# GroES and a Nanobody, One Replacement at a Time

Our target is the co-chaperonin GroES, from an uncultured virus: MADAKLDFQPYGGWVILPNPAAKKRESGIILEDDVANKLRTNVLEVLAVGPDCRQTQVGDTVMVDPSSEAMIVHINEVSYLFVNEFQILGKF

Our binder is a nanobody, numbered sequentially along its chain, and it serves as the first parent: QVQLVQSGGGLVQAGGSLRLSCAASVRLASNYILGWYRQAPGKQRELVADIDSAGDAIYADSGKGRFTISRDNAKNTVYLQMNRLKPEDTAVYYCHAVNILDLDDEAWGQGTQVTVSS

The two are predicted to dock like this:
């Protein structure tokens, strides 16, 4: 990965994930056109975890409940997803 | 199922302005991206602008500097302010919403005609 390590420590049970849509937005590709070739966007690698996380650690590959709310947060002009650990269905 | 209802549009002289609005039928979670696309006759649908829940917007070159997308998360509404309109902006404009955690969870508005007379 060419990305620098995230220099941000979440609090509580927050988990930081990459934003799966970030590259598509930057390219200008119409999201509708990708429906037939869709990759799973709710399976993501954990970038950081808060101190209250019990079952999730950095580097895990987790499956997020796609019906839950995820917060889009920009840190140093890079977008991330913030979720609470209870929004994670499991890990691989 | 999310429904997107558009308003605005119509006929305007070159150099004029229009504001498009699009309201969702239900509250959209913060992980939705809202946007505007357009399709002129005989052309493919193209991105005009999109905006995430944090207010970060991306614009296509065709409208950059003339168009502004904005989002009112409390009202589940996205707007497109179009200034200094040109005949080349004539198209059907569509609003779009997509869940970044499930790309099958998307919706399109019904479309609104924008016609810019020379």
């Amino acid at each position: 990965m060419a990305d620098a390590k995230l220099d941000f420590q979440p609090y509580g049970g927050w988990v930081i994930l990459p934003n799966p849509a970030a590259k598509k937005r930057e390219s200008g590709i119409i999201l509708e056109d990708d429906v037939a070739n869709k990759l799973r966007t709710n399976v993501l690698e954990v970038l950081a975890v808060g101190p209250d996380c019990r079952q999730t650690q950095v580097g895990d590959t987790v499956m997020v409940d796609p019906s839950s709310e995820a917060m889009i947060v920009h840190i140093n002009e890079v977008s991330y997803l913030f979720v609470n650990e209870f929004q994670i269905l499991g890990k691989f | 199922q999310v429904q997107l209802v558009q308003s605005g549009g119509g006929l305007v002289q070159a150099g004029g302005s229009l504001r498009l609005s699009c309201a969702a039928s239900v509250r959209l979670a913060s992980n939705y991206i809202l946007g505007w696309y357009r399709q002129a006759p005989g052309k493919q649908r193209e991105l005009v602008a999109d905006i995430d829940s944090a207010g970060d917007a991306i614009y296509a070159d065709s409208g950059k500097g003339r168009f502004t997308i904005s989002r009112d998360n409390a009202k589940n509404t996205v707007y497109l302010q179009m200034n200094r309109l040109k005949p080349e902006d004539t198209a059907v404009y569509y609003c779009h919403a997509v869940n970044i955690l499930d790309l099958d969870d998307e919706a399109w508005g019904q479309g609104t005609q924008v016609t810019v007379s020379s």

Every structure and every effect on binding described here was computed, by scoring interfaces in a structure prediction model; nothing was measured.

## I100W

The first candidate carries one replacement in CDR3, I100W, and it is predicted to bind far worse than the parent. In the parent, I100 nestles against the target's P20, A21, I72 and L81, and its backbone hydrogen-bonds to T41. W100 keeps the backbone bond, P20 and A21, but gives up I72 and L81 for K24 and L31. Nearby, the binder's L101 also loses L81. Tryptophan is probably too bulky for this greasy pocket. The parent stays.

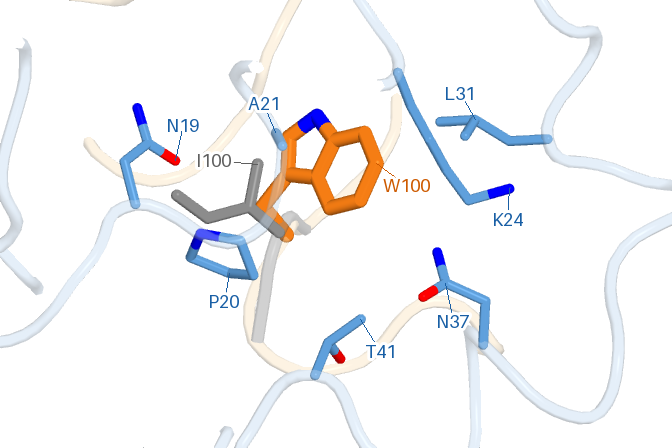
Close-up of I100W, with the old side chain in gray, the new one in orange and target residues including P20, A21, K24, L31 and T41 in blue. Only one of the repeated predictions is pictured each time, with dashes for its possible hydrogen bonds; the description keeps to bonds found in a majority of the models.

## I33V/D102N

Next come two replacements together, I33V in CDR1 and D102N in CDR3. The candidate ranks worse, and we keep the parent. The contacts hardly move: residue 33 still leans on the target's R25, and residue 102 still hydrogen-bonds to T41 through its backbone. One change trims a greasy side chain and the other removes a negative charge, but the contacts don't say which matters.

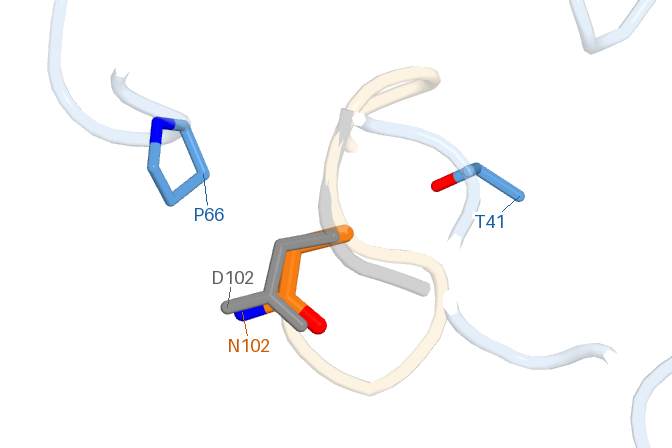
Close-up of D102N, with the target's T41 and P66.

## D52E/I100Y

Here D52E, in CDR2, is paired with I100Y, in CDR3. The modelled interface deteriorates, so the parent is unchanged. E52 keeps the salt bridge to the target's R25, but trades a hydrogen bond with H74 for one with N19 and leaves I72. Y100 holds on to P20, A21 and the backbone bond to T41, yet loses I72 and L81. Tyrosine's size and polarity may suit the pocket poorly, though D52E could share the blame.

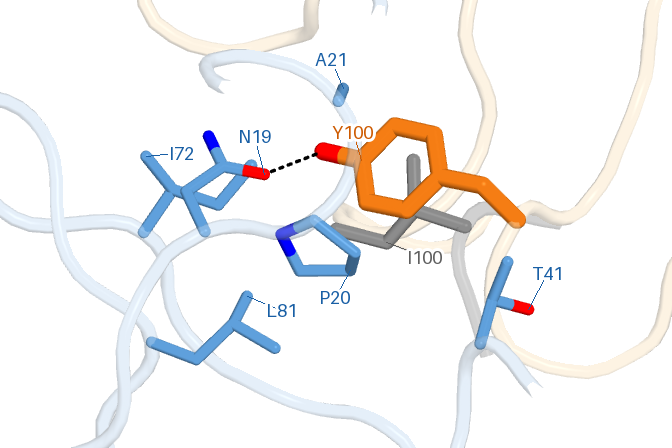
Close-up of I100Y, with the target's N19, P20, A21, T41, I72 and L81.

## D50I/I100R/E106L

Three replacements arrive at once: D50I in CDR2, and I100R and E106L in CDR3. The combination is computed to be strongly unfavorable, and it is dropped. In the parent, D50 forms a salt bridge with the target's R25, I100 fills the greasy pocket, and E106 makes only marginal contact with E32 and V35. The model can't place the candidate with confidence, so there are no new contacts to read. Losing a charge partner for R25 and putting a positive charge among greasy residues are both plausible causes, but they can't be separated.

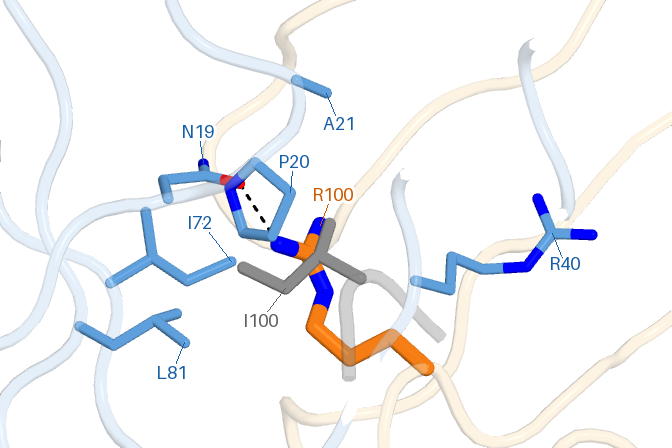
Close-up of I100R, with target residues including P20, A21, R40, I72 and L81.

## A57D/I58Y/L103E

Now A57D and I58Y in CDR2 join L103E in CDR3. This candidate is predicted to bind more weakly, and the parent survives. E103 gains a salt bridge with the target's K24 while still touching K38 and T41. Y58 stays against R25, as I58 did, and D57 finds no lasting partner. Elsewhere, the binder's N31 loses A70, D52 loses its bond to H74, and I100 slips off A21. The new salt bridge apparently doesn't make up for the rest of the package.

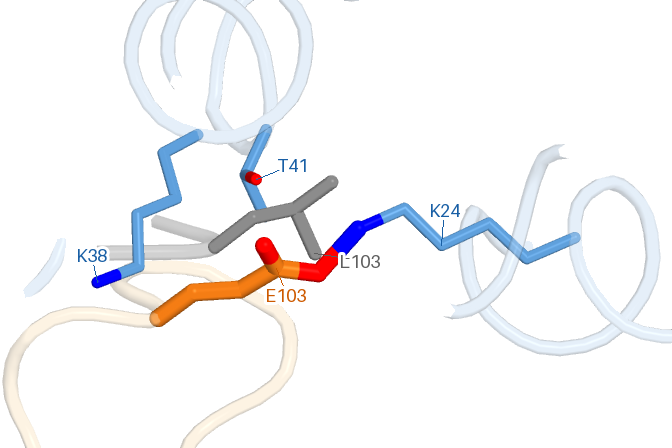
Close-up of L103E, with the target's K24, K38 and T41.

## D104E

A single CDR3 replacement, D104E, leaves predicted binding about the same, and the parent is retained. D104 only grazes the target's K38, and E104 makes no lasting contact at all. The charge is unchanged and the side chain is merely longer, so a flat result is unsurprising where so little was touching.

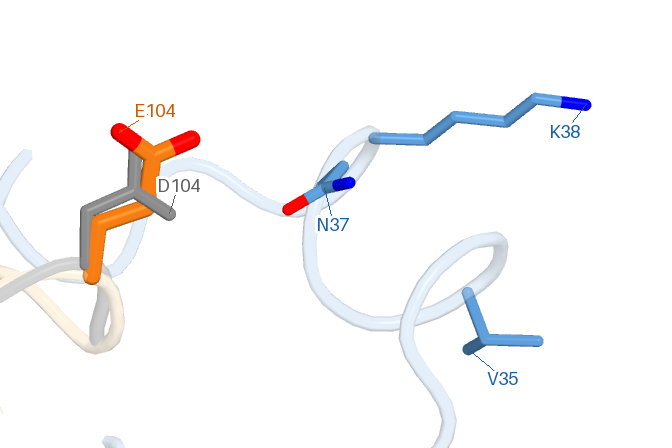
Close-up of D104E, with the target's V35, N37 and K38.

## I58E/E106G

This candidate combines I58E in CDR2 with E106G in CDR3. It ranks worse, and we go on with the same parent. E58 lies against the target's R25, just as I58 did, but no salt bridge appears in the model despite the opposite charges. G106 gives up the faint contacts with E32 and V35, while the binder's L103 picks up A36. Nothing in these contacts clearly explains the drop, and either replacement could be responsible.

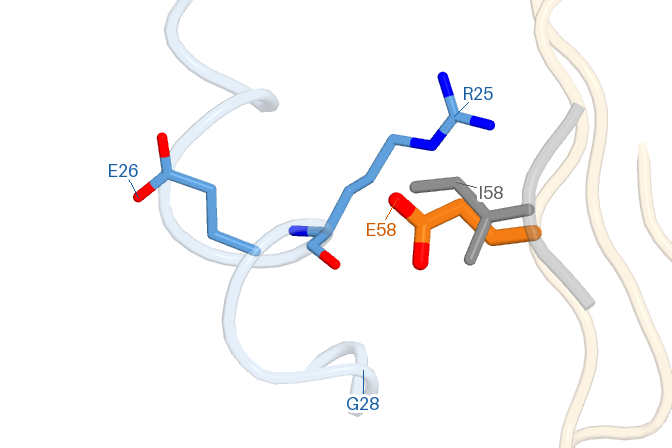
Close-up of I58E, with the target's R25, E26 and G28.

## I33Y/D56W

I33Y in CDR1 and D56W in CDR2 go in together, and the modelled interface comes out level with the parent, which we keep. Y33 gains a good deal: a hydrogen bond to the target's N19 and contacts with A21 and I72, besides R25. W56 keeps its backbone hydrogen bond to R25 and its place beside H74, and reaches E77, but the salt bridge from D56 to R25 is gone. Perhaps the gain at one position pays for the lost charge pair at the other.

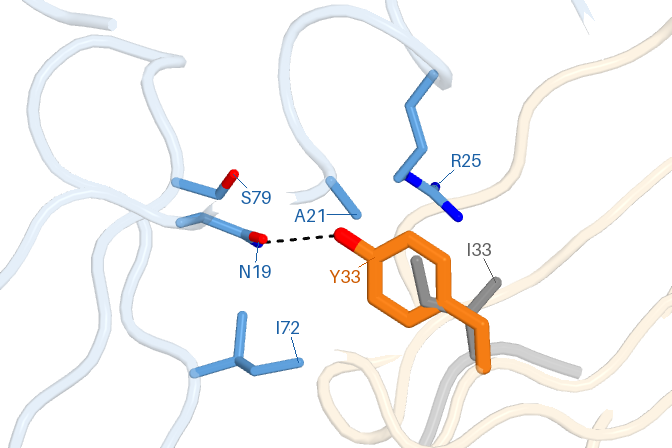
Close-up of I33Y, with the target's N19, A21, R25, I72 and S79.

## A57V

A57V, alone in CDR2, is computed to be neutral, so the parent stands. Alanine just brushes the target's R25, and so does valine. A slightly larger greasy side chain at the rim seems to have nothing to fill.

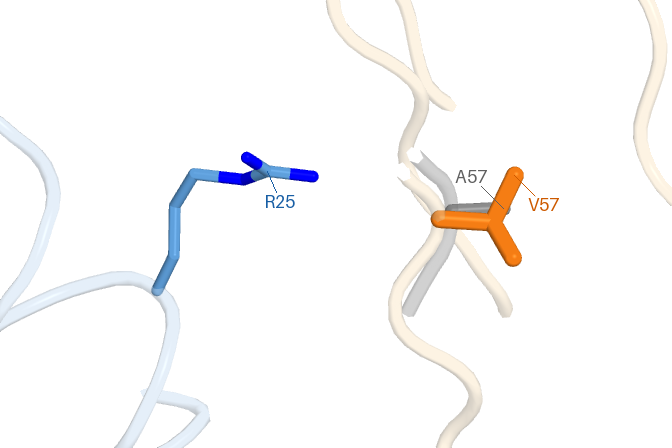
Close-up of A57V, with the target's R25.

## L101F

Now a single replacement in the middle of CDR3, L101F. It is predicted to bind worse, and it isn't carried forward. That may surprise you, because the contact list grows. L101 touches the target's N42, P66 and L81 and hydrogen-bonds to T41 through its backbone. F101 keeps all of that and adds L44, V64 and A70. The binder's N31, meanwhile, shifts its hydrogen bond from the backbone of A70 to that of S68. The contacts alone don't explain the result; the larger ring may fit at a cost they don't show.

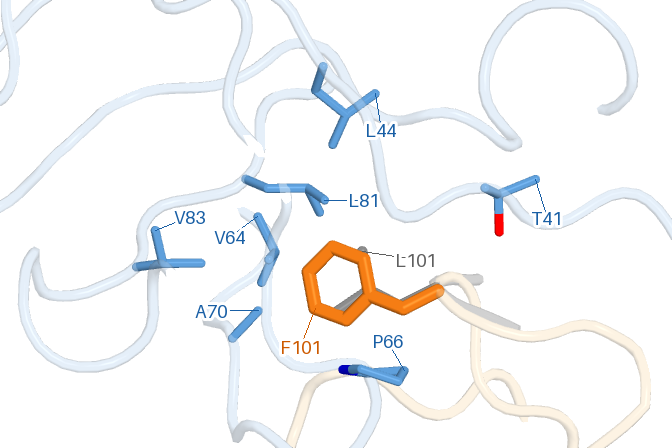
Close-up of L101F, with target residues including T41, L44, V64, P66, A70 and L81.

## L103F/E106D

Two CDR3 replacements, L103F and E106D, make a candidate that ranks better, and it becomes the new parent. L103 sits against the target's K38 and T41; F103 keeps T41 but turns from K38 to A21 and K24. D106, like E106 before it, stays at the margin, near E32 and now D33. A broad aromatic ring plausibly covers this patch better than leucine, although the pair was tested only together.

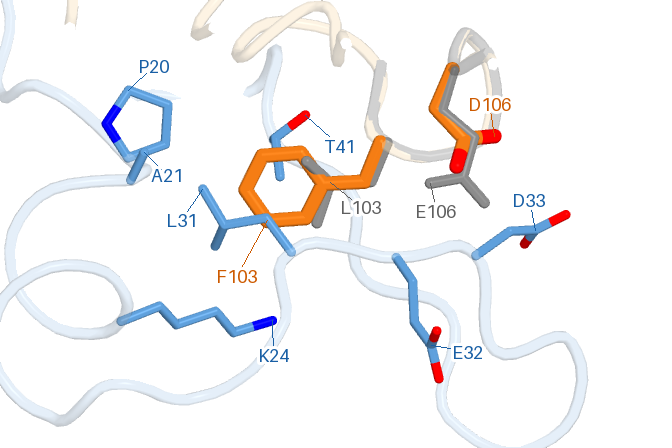
Close-up of L103F and E106D, with target residues including A21, K24, E32, D33 and T41.

## S30N

On the new parent, S30N in CDR1 is predicted to bind about equally well, and the parent is kept. The contacts do change. S30 uses its side chain to hydrogen-bond to the backbone of the target's A70. N30 gives that up for hydrogen bonds to E69, from both backbone and side chain, and also touches M71. One set of polar contacts seems to replace another at no net gain.

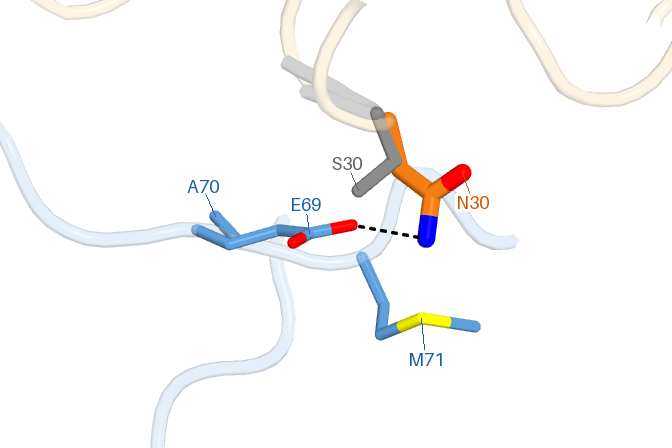
Close-up of S30N, with the target's E69, A70 and M71.

## N99S/L101A

N99S and L101A, both in CDR3, are tried together. The modelled interface deteriorates badly, and the parent remains. N99 hydrogen-bonds through its side chain to the backbone of the target's P66, while L101 covers N42, P66 and L81. With both shortened, the model finds no placement it trusts. Cutting leucine down to alanine removes much greasy surface, a likely contributor, but serine's share is unknown.

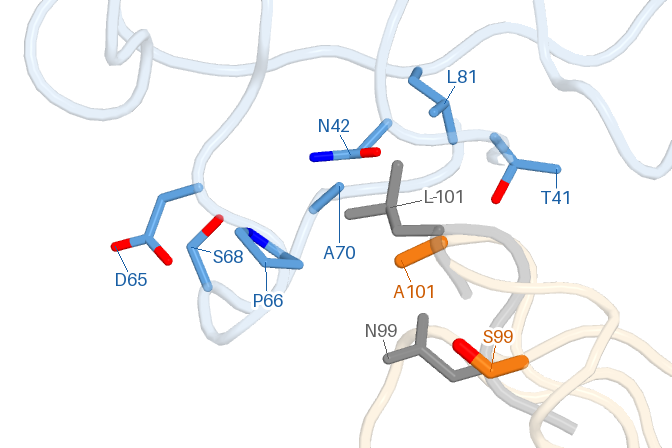
Close-up of N99S and L101A, with target residues including T41, N42, P66, A70 and L81.

## S53E/D104L

This candidate joins S53E in CDR2 to D104L in CDR3, and it is computed to be unfavorable; the parent holds. D104 lies near the target's D33, a like charge, so removing it might look helpful. Yet L104 finds no steady partner, and neither does E53, where S53 had grazed I72. The binder's N31 loses its bond to A70, and both I33 and V98 lose L31. Those losses fit the result, but don't show which replacement causes them.

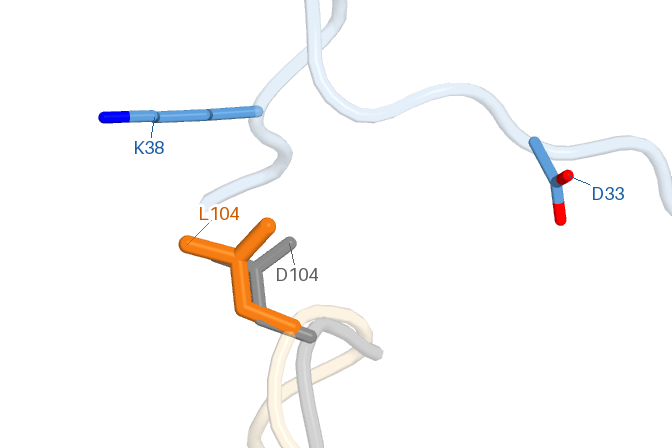
Close-up of D104L, with the target's D33 and K38.

## L101E/F103V

L101E and F103V alter two neighboring CDR3 contacts. The pair is predicted to bind far more weakly, and is set aside. In the parent, L101 lies on N42, P66 and L81 of the target, and F103 on A21, K24 and T41. The model reaches no trustworthy arrangement for the candidate. A charge on a greasy surface is a probable culprit, with the smaller valine possibly adding to the damage.

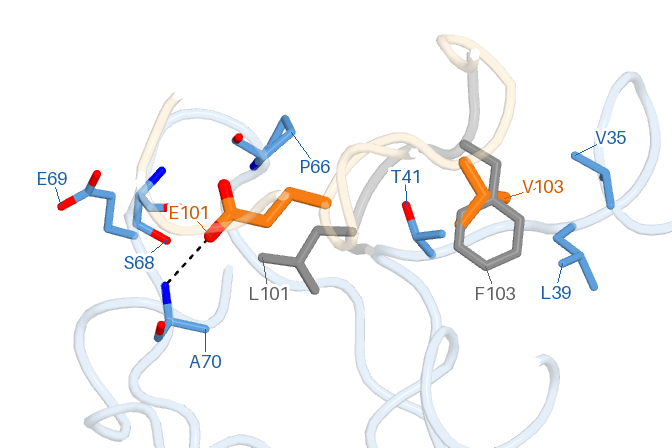
Close-up of L101E and F103V, with target residues including V35, L39, T41, P66 and A70.

## D104Y

D104Y, a lone CDR3 replacement, ranks about level with the parent, which we keep. Y104 moves out of the like-charge pairing with the target's D33, hydrogen-bonds to the backbone of K38 and lies along that residue. F103 also reaches L39. These look like gains, yet predicted binding doesn't follow, and the contacts don't tell us why.

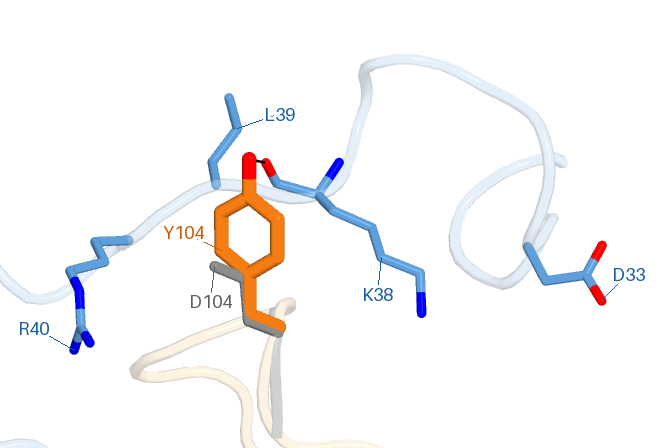
Close-up of D104Y, with the target's D33, K38, L39 and R40.

## V98R/L101V/D104T

Three CDR3 replacements, V98R, L101V and D104T, produce a candidate that ranks far worse, so the parent carries on. V98 touches the target's L31, but R98 only skims N37. V101 keeps its backbone bond to T41 and its contact with P66, but loses N42 and L81. T104 settles by N37. Lost greasy contact at 98 and 101 is a reasonable explanation, though the three effects can't be told apart.

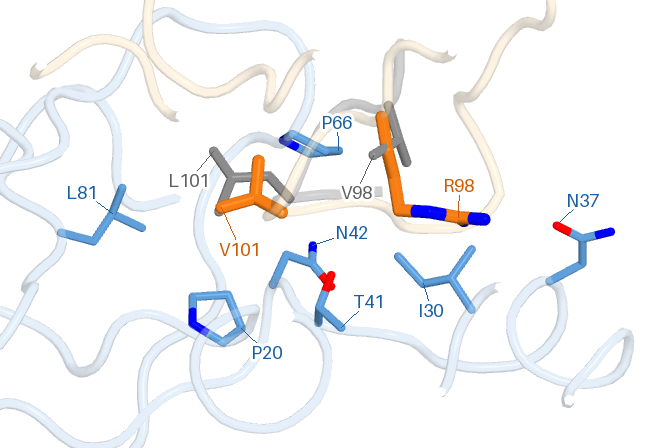
Close-up of V98R and L101V, with target residues including N37, T41, N42, P66 and L81.

## I100V

We return to the pocket with a single replacement, I100V. The candidate is predicted to bind more tightly, and it takes over as parent. V100 keeps A21, L81 and the backbone hydrogen bond to T41, gains P20 and lets go of I72. Next to it, L101 exchanges N42 for V64. D106 now sits against E32, a like charge, which evidently doesn't spoil the result. A slightly smaller greasy side chain seems to suit this snug pocket.

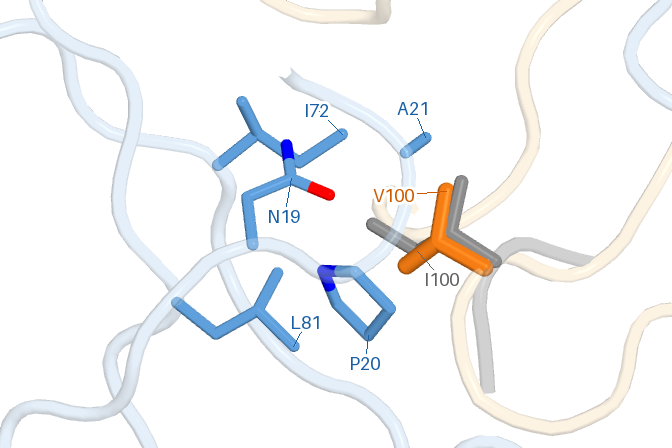
Close-up of I100V, with the target's N19, P20, A21, I72 and L81.

## A29S/S30N/I33L

Three CDR1 replacements, A29S, S30N and I33L, go onto that parent. The modelled interface improves, and this candidate is carried forward. S29 still touches the target's E69, and L33 still rests on R25. N30 swaps the bond to A70's backbone for backbone and side-chain hydrogen bonds to E69. The binder's N31 now bonds to the backbones of P66 and S68, and L101 recovers N42. More polar partners along this loop may help, but S30N alone was neutral on an earlier parent, so the credit belongs to the trio.

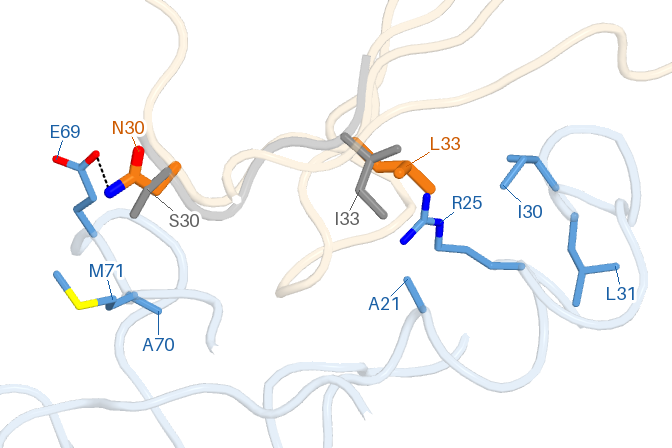
Close-up of S30N and I33L, with target residues including R25, L31, E69, A70 and M71.

## The design that emerges

That candidate is the overall best, and it is predicted to bind far better than the starting design: QVQLVQSGGGLVQAGGSLRLSCAASVRLSNNYLLGWYRQAPGKQRELVADIDSAGDAIYADSGKGRFTISRDNAKNTVYLQMNRLKPEDTAVYYCHAVNVLDFDDDAWGQGTQVTVSS

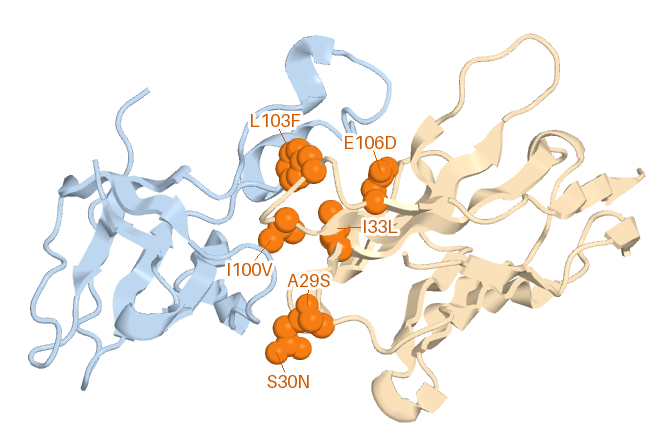
The whole final complex, with the target in pale blue, the binder in pale orange and the side chains that differ from the start as orange spheres.

## What this target wants from a binder

The predictions favor a greasy CDR3 core. Position 100 wants a compact, branched side chain against A21 and L81: valine beats isoleucine, tryptophan alone is far worse, and tyrosine and arginine do badly in combinations. Position 101 favors leucine. Phenylalanine alone is worse, and alanine, valine and glutamate all appear in candidates that fall far behind. At 103, phenylalanine looks best, with the caveat that it came with E106D.

Around that core, the target's R25 appears to call for negative charge. D50, D52 and D56 all pair with it in the final model, and the candidate that loses D50 fares very poorly, though in company. D56 may be more forgiving, since its loss alongside I33Y was neutral. In CDR1, R27 pairs with E69, while polar side chains at 30 and 31 reach E69 and the backbones of P66, S68 and A70.

Some positions seem to matter little. A57V, D104E and D104Y each change almost nothing, so the rim is a poor place to look for large gains.

What to avoid, on these predictions, is bulk or charge in the pocket at 100, and anything but leucine at 101. Be wary, too, of counting contacts: L101F adds several and still ranks worse.